# Substitutions in a minibinder against acyl carrier protein

The target is acyl carrier protein from Pseudomonadota.

Target sequence: MDSAALKEKLIAVLGQIQADSGLECPPLTGATKPIENLPKFDSKVWPVATTILATETGATIPNDVNIFVDETTKLPRSIDEIAAFVCALLKKQSEKEAAAA

Starting binder: SRFLREVKEVLKEAKQAFKDFKASYKGDKSLRVVSNGRKKLYKIAKKALRLVAQAGPDPEIDRLLDEIVSVIVSFFQTANAAEREVKAALANQ

The two are predicted to dock like this:
Amino acid sequence: MDSAALKEKLIAVLGQIQADSGLECPPLTGATKPIENLPKFDSKVWPVATTILATETGATIPNDVNIFVDETTKLPRSIDEIAAFVCALLKKQSEKEAAAA
Amino acid sequence: SRFLREVKEVLKEAKQAFKDFKASYKGDKSLRVVSNGRKKLYKIAKKALRLVAQAGPDPEIDRLLDEIVSVIVSFFQTANAAEREVKAALANQ
Repeated sequence: MDSAALKEKLIAVLGQIQADSGLECPPLTGATKPIENLPKFDSKVWPVATTILATETGATIPNDVNIFVDETTKLPRSIDEIAAFVCALLKKQSEKEAAAA
Repeated sequence: SRFLREVKEVLKEAKQAFKDFKASYKGDKSLRVVSNGRKKLYKIAKKALRLVAQAGPDPEIDRLLDEIVSVIVSFFQTANAAEREVKAALANQ
């Protein structure tokens, strides 16, 4: 799955999460930072949202990885940055599976 | 209240699903069992998100929601570890 397709899926999933929660969802773009721009997107929600995103994308997201915050800079990620991060996880997962064959 | 009962029901469902996953995986260390567990976890996660969004400032409800989230995280971590274990075993065949 390329980064553009993953971005579209991420936008759809975040929008669905907000809709299922009965919350307003602003227009989502690559520049949107979920932590800053989505109502009630707090730390209780992050691990649950990660579980949903992992299921939808097929990514095995490690336990110590935060897709919503860059742990090096402590800054929230934009949708573009999250998509690139998850895409890199999917590529690494695929490379490990191919190497094991 | 009806909401409090719903929160308690989802917590019970989450704990039971996690228990069932651990038992199933112990008896059958396969990607199929992991996949089934992840599907169940997904459904529970969606219910939990709705409850978190709807919750007011009641401390008992907040504690139960934290417990639900904790079970979801533990289940997710356990499924990830199980998947790694099965994939490693298959790579060594």

All structures here are model-generated, and the effects on binding are predicted from them rather than measured.

## 1. L49K/D62G

The thing to know about L49K/D62G is that it greatly weakens the predicted interaction. Binder Leu49 lies against the target's Ile17, Val45, Val48 and Ile52. Lysine loses the last two and hydrogen-bonds to target Gln18 and Ser21, while Gly62 gives up the binder's salt bridge from that position to target Lys44. Charge in a hydrophobic patch and the lost ion pair may both contribute. The starting binder remains the reference, the best design so far, on which each new design is built.

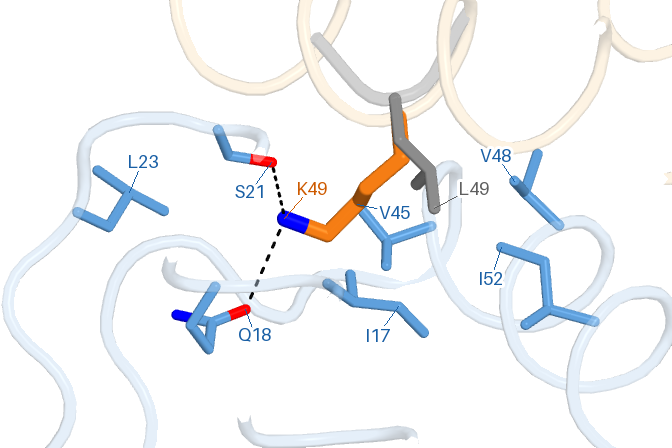
L49K near target Ile17, Val45, Val48 and Ile52, with the old side chain gray, the new one orange and target residues blue. Throughout, dashed lines are the polar contacts of just the one model drawn; only those that persist from model to model count as bonds in the text.

## 2. L49I/K87D

According to the model, L49I/K87D likely has little effect on binding. Binder Ile49 still touches target Ile17 and Val48, and binder Asp87 replaces a salt bridge to target Glu97 with a like-charge pairing. The hydrophobic patch apparently tolerates a different shape, and that salt bridge seems dispensable. Neither substitution is kept.

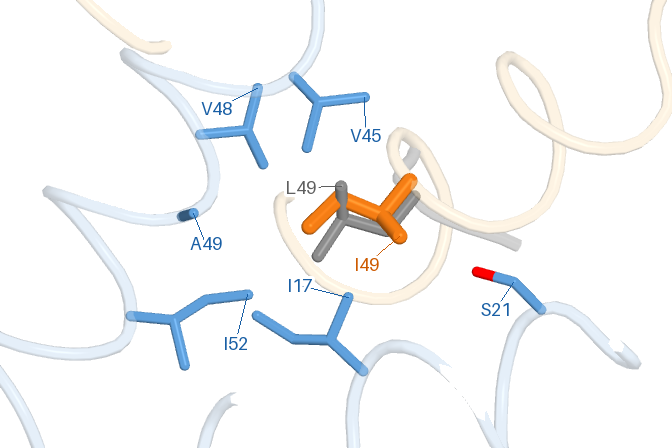
L49I beside target Ile17, Val45, Val48 and Ile52.

## 3. A45Y/K46F/V69D

The A45Y/K46F/V69D variant is predicted to bind far worse. Its placement is too uncertain to read new contacts. In the reference, binder Ala45, Lys46 and Val69 meet target Ile52, Asp20 and Val48, respectively, so crowding, a lost salt bridge and a buried charge are all possible causes.

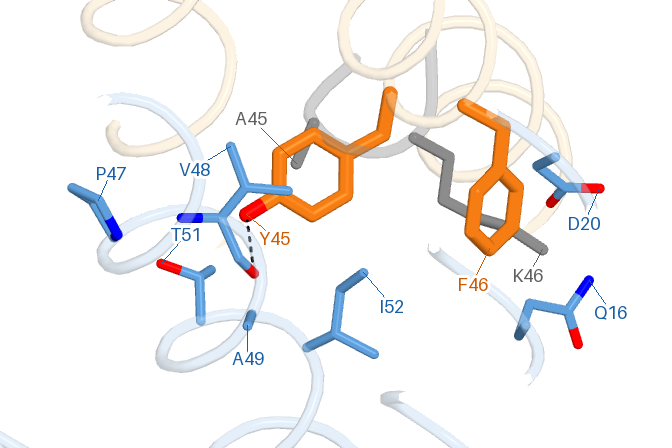
A45Y/K46F near target Asp20, Val48 and Ile52.

## 4. A53D/Q77H/N80Y

Variant A53D/Q77H/N80Y shows a loss in predicted affinity. Binder Asp53 adds a hydrogen bond to target Ser21 and contact with target Leu23, while binder His77 stays against target Asn63. Tyrosine at 80 loses the hydrogen bond to the target's Ile61 backbone. Placing a carboxylate beside leucine may cost more than the new bond repays, though the substitutions cannot be separated.

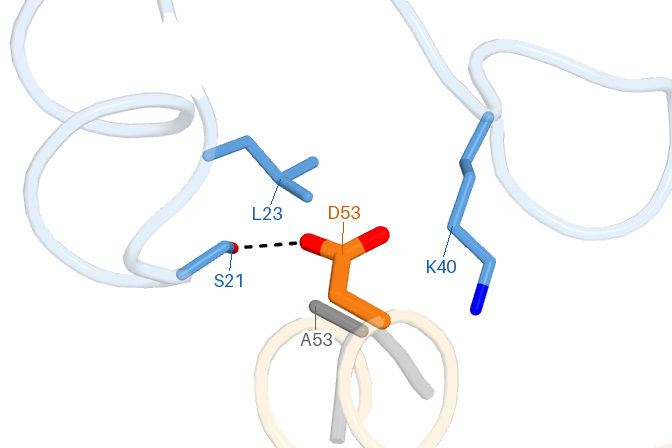
A53D with target Ser21, Leu23 and Lys40.

## 5. R38A/Y42L/V69S

The main point about R38A/Y42L/V69S is that it weakens the modelled interaction. Binder Leu42 still rests on target Ile52 and Thr55 but cannot hydrogen-bond to target Glu56. Binder Ser69 only grazes target Val48, and position 38 loses contacts that were already marginal. The missing hydrogen bond and reduced hydrophobic packing are plausible causes.

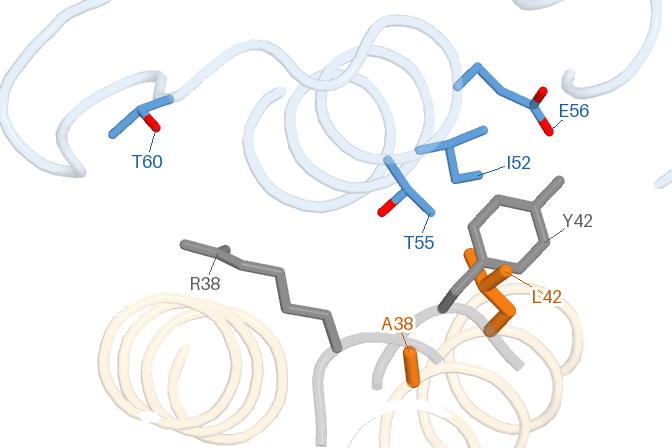
R38A/Y42L near target Ile52, Thr55, Glu56 and Thr60.

## 6. R50N/V69A

From what the model says, R50N/V69A likely diminishes binding sharply. No reliable complex emerges. Binder Arg50 only brushes target Asp20 in the reference, whereas binder Val69 sits against target Val48, so trimming the valine seems the likelier cause.

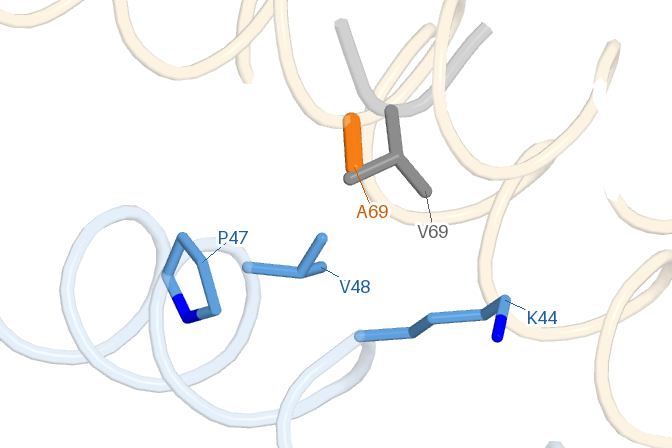
V69A with target Lys44, Pro47 and Val48.

## 7. Y42E/I72K/N80D

The Y42E/I72K/N80D variant is expected to bind much worse. With no dependable placement, only the reference offers clues: binder Glu42 would face the like charge of target Glu56, and binder Lys72 would bring charge toward target Val48.

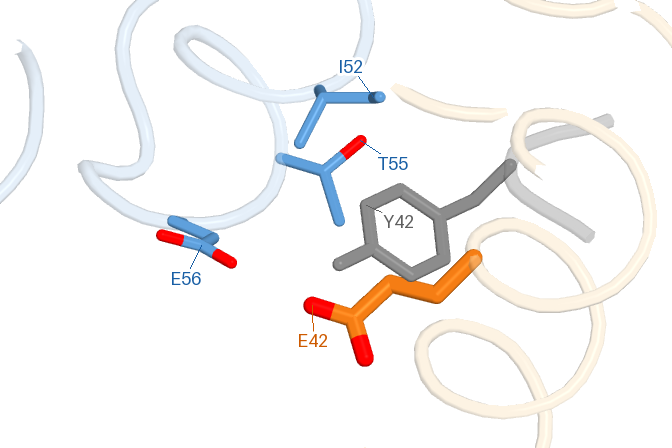
Y42E near target Ile52, Thr55 and Glu56.

## 8. L49I/V52E/N80Y

Variant L49I/V52E/N80Y loses predicted affinity. Binder Glu52 gains a hydrogen bond to the target's Val45 backbone, but binder Asp62 loses its salt bridge to target Lys44. Position 49 releases target Ile52, and position 80 again loses its hydrogen bond. Since design 2 tolerates L49I, one suspect is the extra acid disturbing the charge pairing around target Lys44.

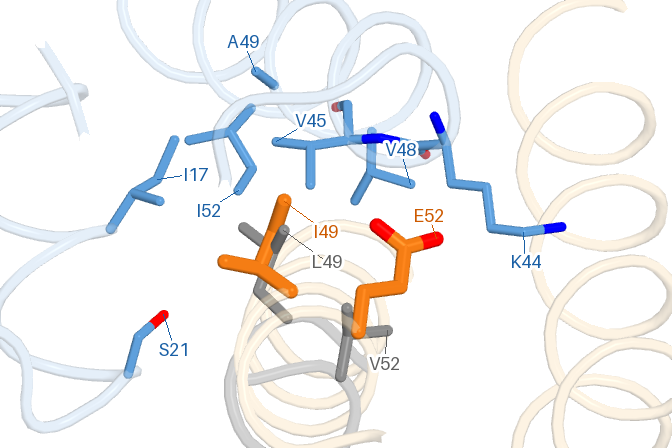
L49I/V52E with target Ile17, Lys44, Val45 and Val48.

## 9. R38Y/V73R/Q77S

What matters about R38Y/V73R/Q77S is that it weakens the computed interaction. Binder Arg73 and Ser77 still touch target Pro47 and Asn63, respectively, and position 38 stays marginal. However, binder Val69 loses target Val48, and the salt bridge to target Glu97 disappears. The long arginine may disturb neighbouring packing.

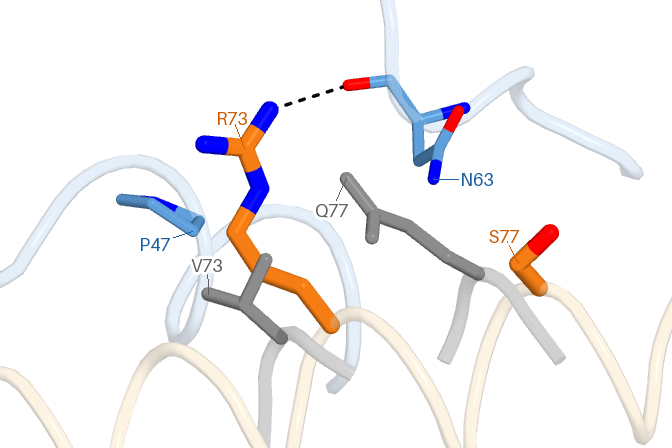
V73R/Q77S beside target Pro47 and Asn63.

## 10. Y42Q/V52Y/N80Y

The model suggests that Y42Q/V52Y/N80Y leaves binding about unchanged. Binder Tyr52 spreads across target Lys40, Asp42, Lys44 and Val45, hydrogen-bonding to the first two. Binder Gln42 preserves the bond to target Glu56, and binder Tyr80 touches target Thr60. The gains may be offset by packing lost on target Val48 and Ile52. The reference stands.

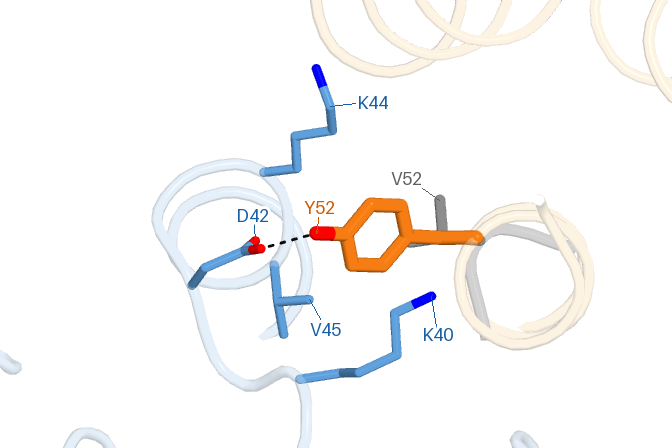
V52Y with target Lys40, Asp42, Lys44 and Val45.

## 11. L49M/L65A/V69L

The L49M/L65A/V69L variant probably binds far worse, by prediction. Its position on the target is unresolved, so contacts cannot explain the result. All three replacements are nonpolar, which suggests that size and shape matter as well as hydrophobicity.

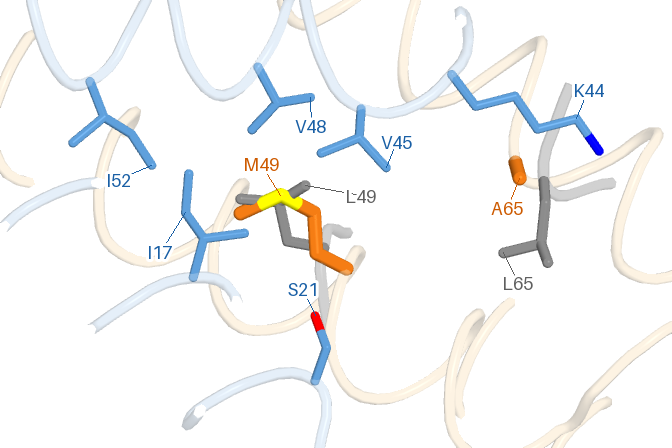
L49M/L65A near target Ile17, Lys44, Val45 and Val48.

## 12. D62E/V69E

Variant D62E/V69E shows a large loss in predicted affinity. There is no trustworthy bound structure. D62E preserves the charge that pairs with target Lys44, whereas V69E would put a carboxylate against target Val48. The latter is the stronger suspect, as every design altering binder Val69 so far has fared worse.

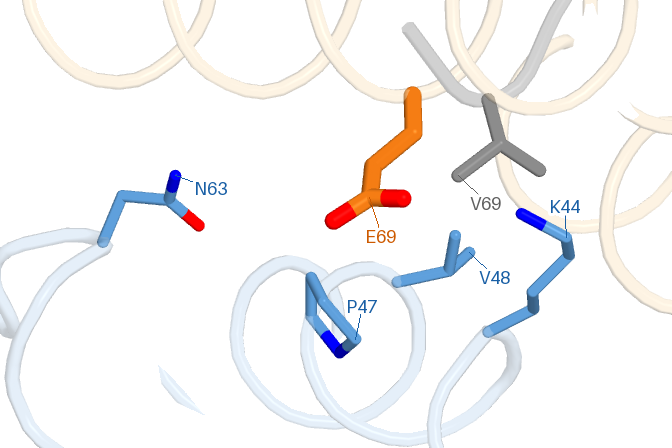
V69E near target Lys44, Pro47 and Val48.

## 13. R38V/F76S

The thing to know about R38V/F76S is that it greatly strengthens the predicted interaction. The binder shifts on the target. Its Val38 settles against target Thr55, which arginine only skimmed, and its Ser76 hydrogen-bonds to target Thr51 and Thr55. Binder Leu65 gains contact with target Lys44, while binder Lys46 touches target Asp20 without the former salt bridge. Either smaller side chain could permit the new seating. This design becomes the reference.

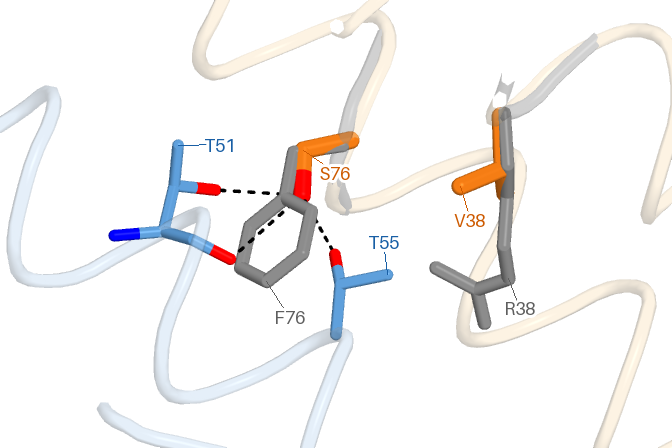
R38V/F76S with target Thr51 and Thr55, the old binder superimposed on the new pose.

## 14. A45V/L49V/N80H

According to the model, A45V/L49V/N80H likely makes little difference to binding. Binder Val45 gains packing against target Val48 and Ile52, while binder Val49 withdraws from the hydrophobic patch, touching target Asp20 and Ser21. Position 80 moves its hydrogen bond from target Thr55 to the target's Ala59 backbone. These changes may cancel, and none is kept.

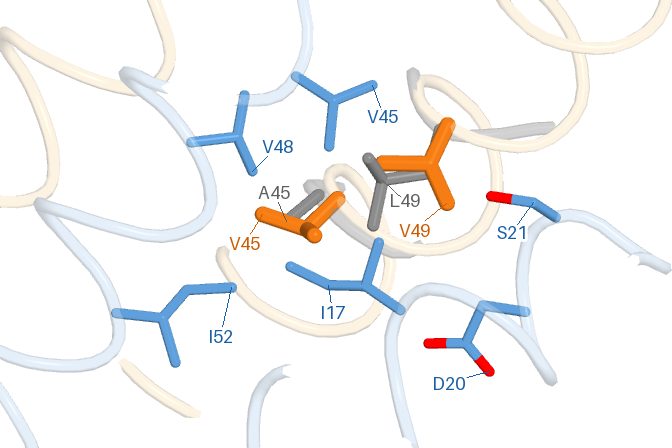
A45V/L49V with target Ile17, Asp20, Ser21, Val48 and Ile52.

## 15. Y25F/S76F

The Y25F/S76F variant is predicted to bind about equally well. Binder position 25 has no lasting target contact, and the restored Phe76 trades serine's hydrogen bonds for packing against target Thr51, Ile52 and Thr55. Both chemistries seem acceptable, which points to R38V as the likelier source of the gain in design 13. That design remains the reference.

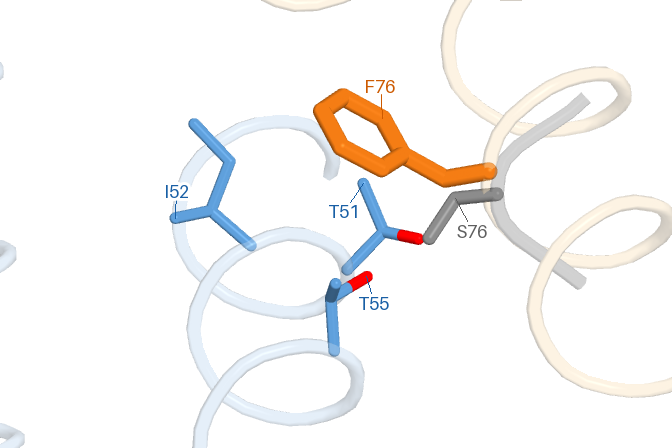
S76F with target Thr51, Ile52 and Thr55.

## 16. Y42F/K46D

Variant Y42F/K46D brings a steep fall in predicted affinity. Binder Phe42 lacks the hydroxyl that bonds to target Glu56, and binder Asp46 sits close to the like charge of target Asp20. Binder Ser76 also loses its hydrogen bonds to target Thr51. Repulsion and lost polar contacts probably act together.

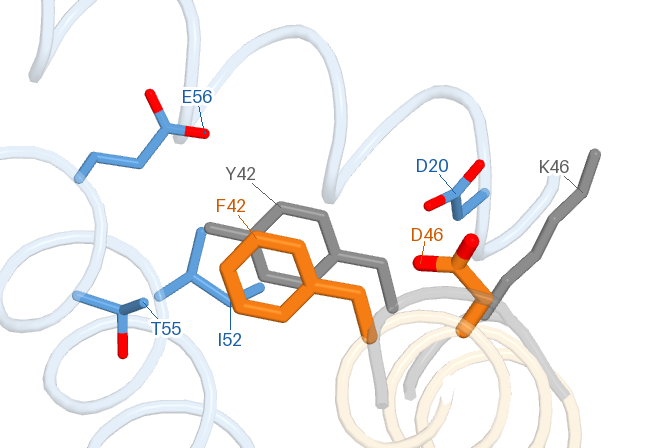
Y42F/K46D with target Asp20, Ile52, Thr55 and Glu56.

## 17. Y42Q/V69S/V73I

The main point about Y42Q/V69S/V73I is that it severely weakens the modelled interaction. Binder Gln42 hydrogen-bonds to target Thr55 and Glu56 but loses the ring's packing, and binder Ile73 stays on target Pro47. Serine at 69 gives up valine's close fit against target Pro47 and Val48. Since design 10 tolerates Y42Q, albeit in another background, V69S is the leading suspect.

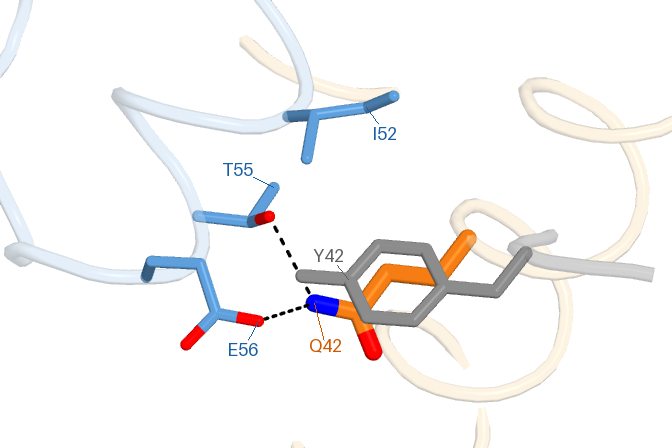
Y42Q beside target Ile52, Thr55 and Glu56.

## 18. V38K/L41A/S76F

From what the model says, V38K/L41A/S76F likely enhances binding. Binder Lys38 keeps the contact with target Thr55, position 41 has no steady partner before or after, and binder Phe76 covers target Thr51, Ile52 and Thr55. Binder Asp62 adds a backbone hydrogen bond with target Lys44. Design 15 includes S76F without a gain, so the other substitutions or the combination may be responsible, but the contacts do not settle this. This design becomes the reference.

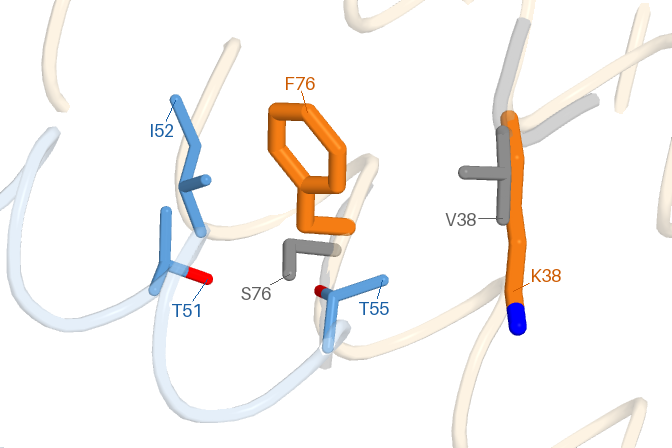
V38K/S76F with target Thr51, Ile52 and Thr55.

## 19. S30T/A45V/N80L

The S30T/A45V/N80L variant is expected to bind about as well as the reference. Binder Thr30 lies in a loop without steady target contact, and binder Val45 again meets target Val48 and Ile52. Leucine at 80 forfeits the hydrogen bond to target Thr55, while binder Arg84 gains bonds to target Gly58 and Thr60. The exchanges appear to balance, and the substitutions are not kept.

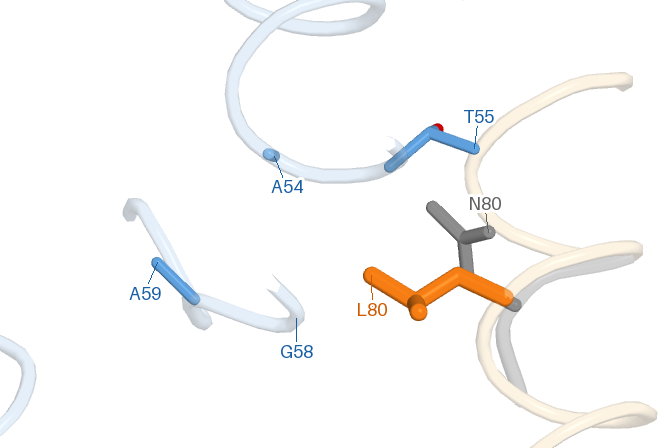
N80L near target Ala54, Thr55, Gly58 and Ala59.

## The final binder and what the target favors

Design 18 is the best overall, with a confidently modelled interface and far better predicted binding than the starting binder. Because position 76 returns to phenylalanine, its net substitutions are R38K/L41A.

Final binder: SRFLREVKEVLKEAKQAFKDFKASYKGDKSLRVVSNGKKKAYKIAKKALRLVAQAGPDPEIDRLLDEIVSVIVSFFQTANAAEREVKAALANQ

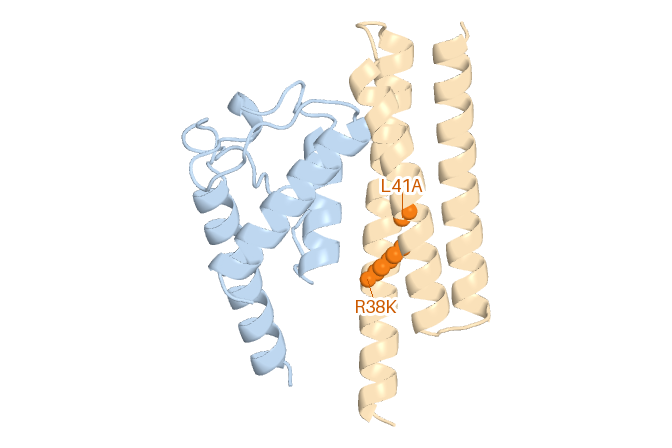
The final complex, with the target pale blue, the binder pale orange and side chains that differ from the start as orange spheres.

The predictions favor a closely fitted hydrophobic centre on the binder's second and third helices. Binder Leu49 covers target Ile17 and Val48, while binder Val69 and Val73 together cover target Pro47, Val48 and Thr51. Valine at 69 looks especially worth keeping: every design replacing it fares worse, although none changes it alone. Position 49 can accept isoleucine, or valine alongside A45V.

Around this centre, the predictions favor complementary polar groups: acids at binder positions 62 and 66 for target Lys44, lysine at 46 beside target Asp20, and a hydrogen-bond donor such as tyrosine at 42 for target Glu56. Near target Thr55, the better designs carry valine or lysine at 38, with either serine or phenylalanine at 76.

The changes to avoid, by the same predictions, are charge in the hydrophobic centre, an acid facing target Asp20 or Glu56, and a different size at position 69. Added contacts at the rim appear to bring little when central packing is lost in exchange.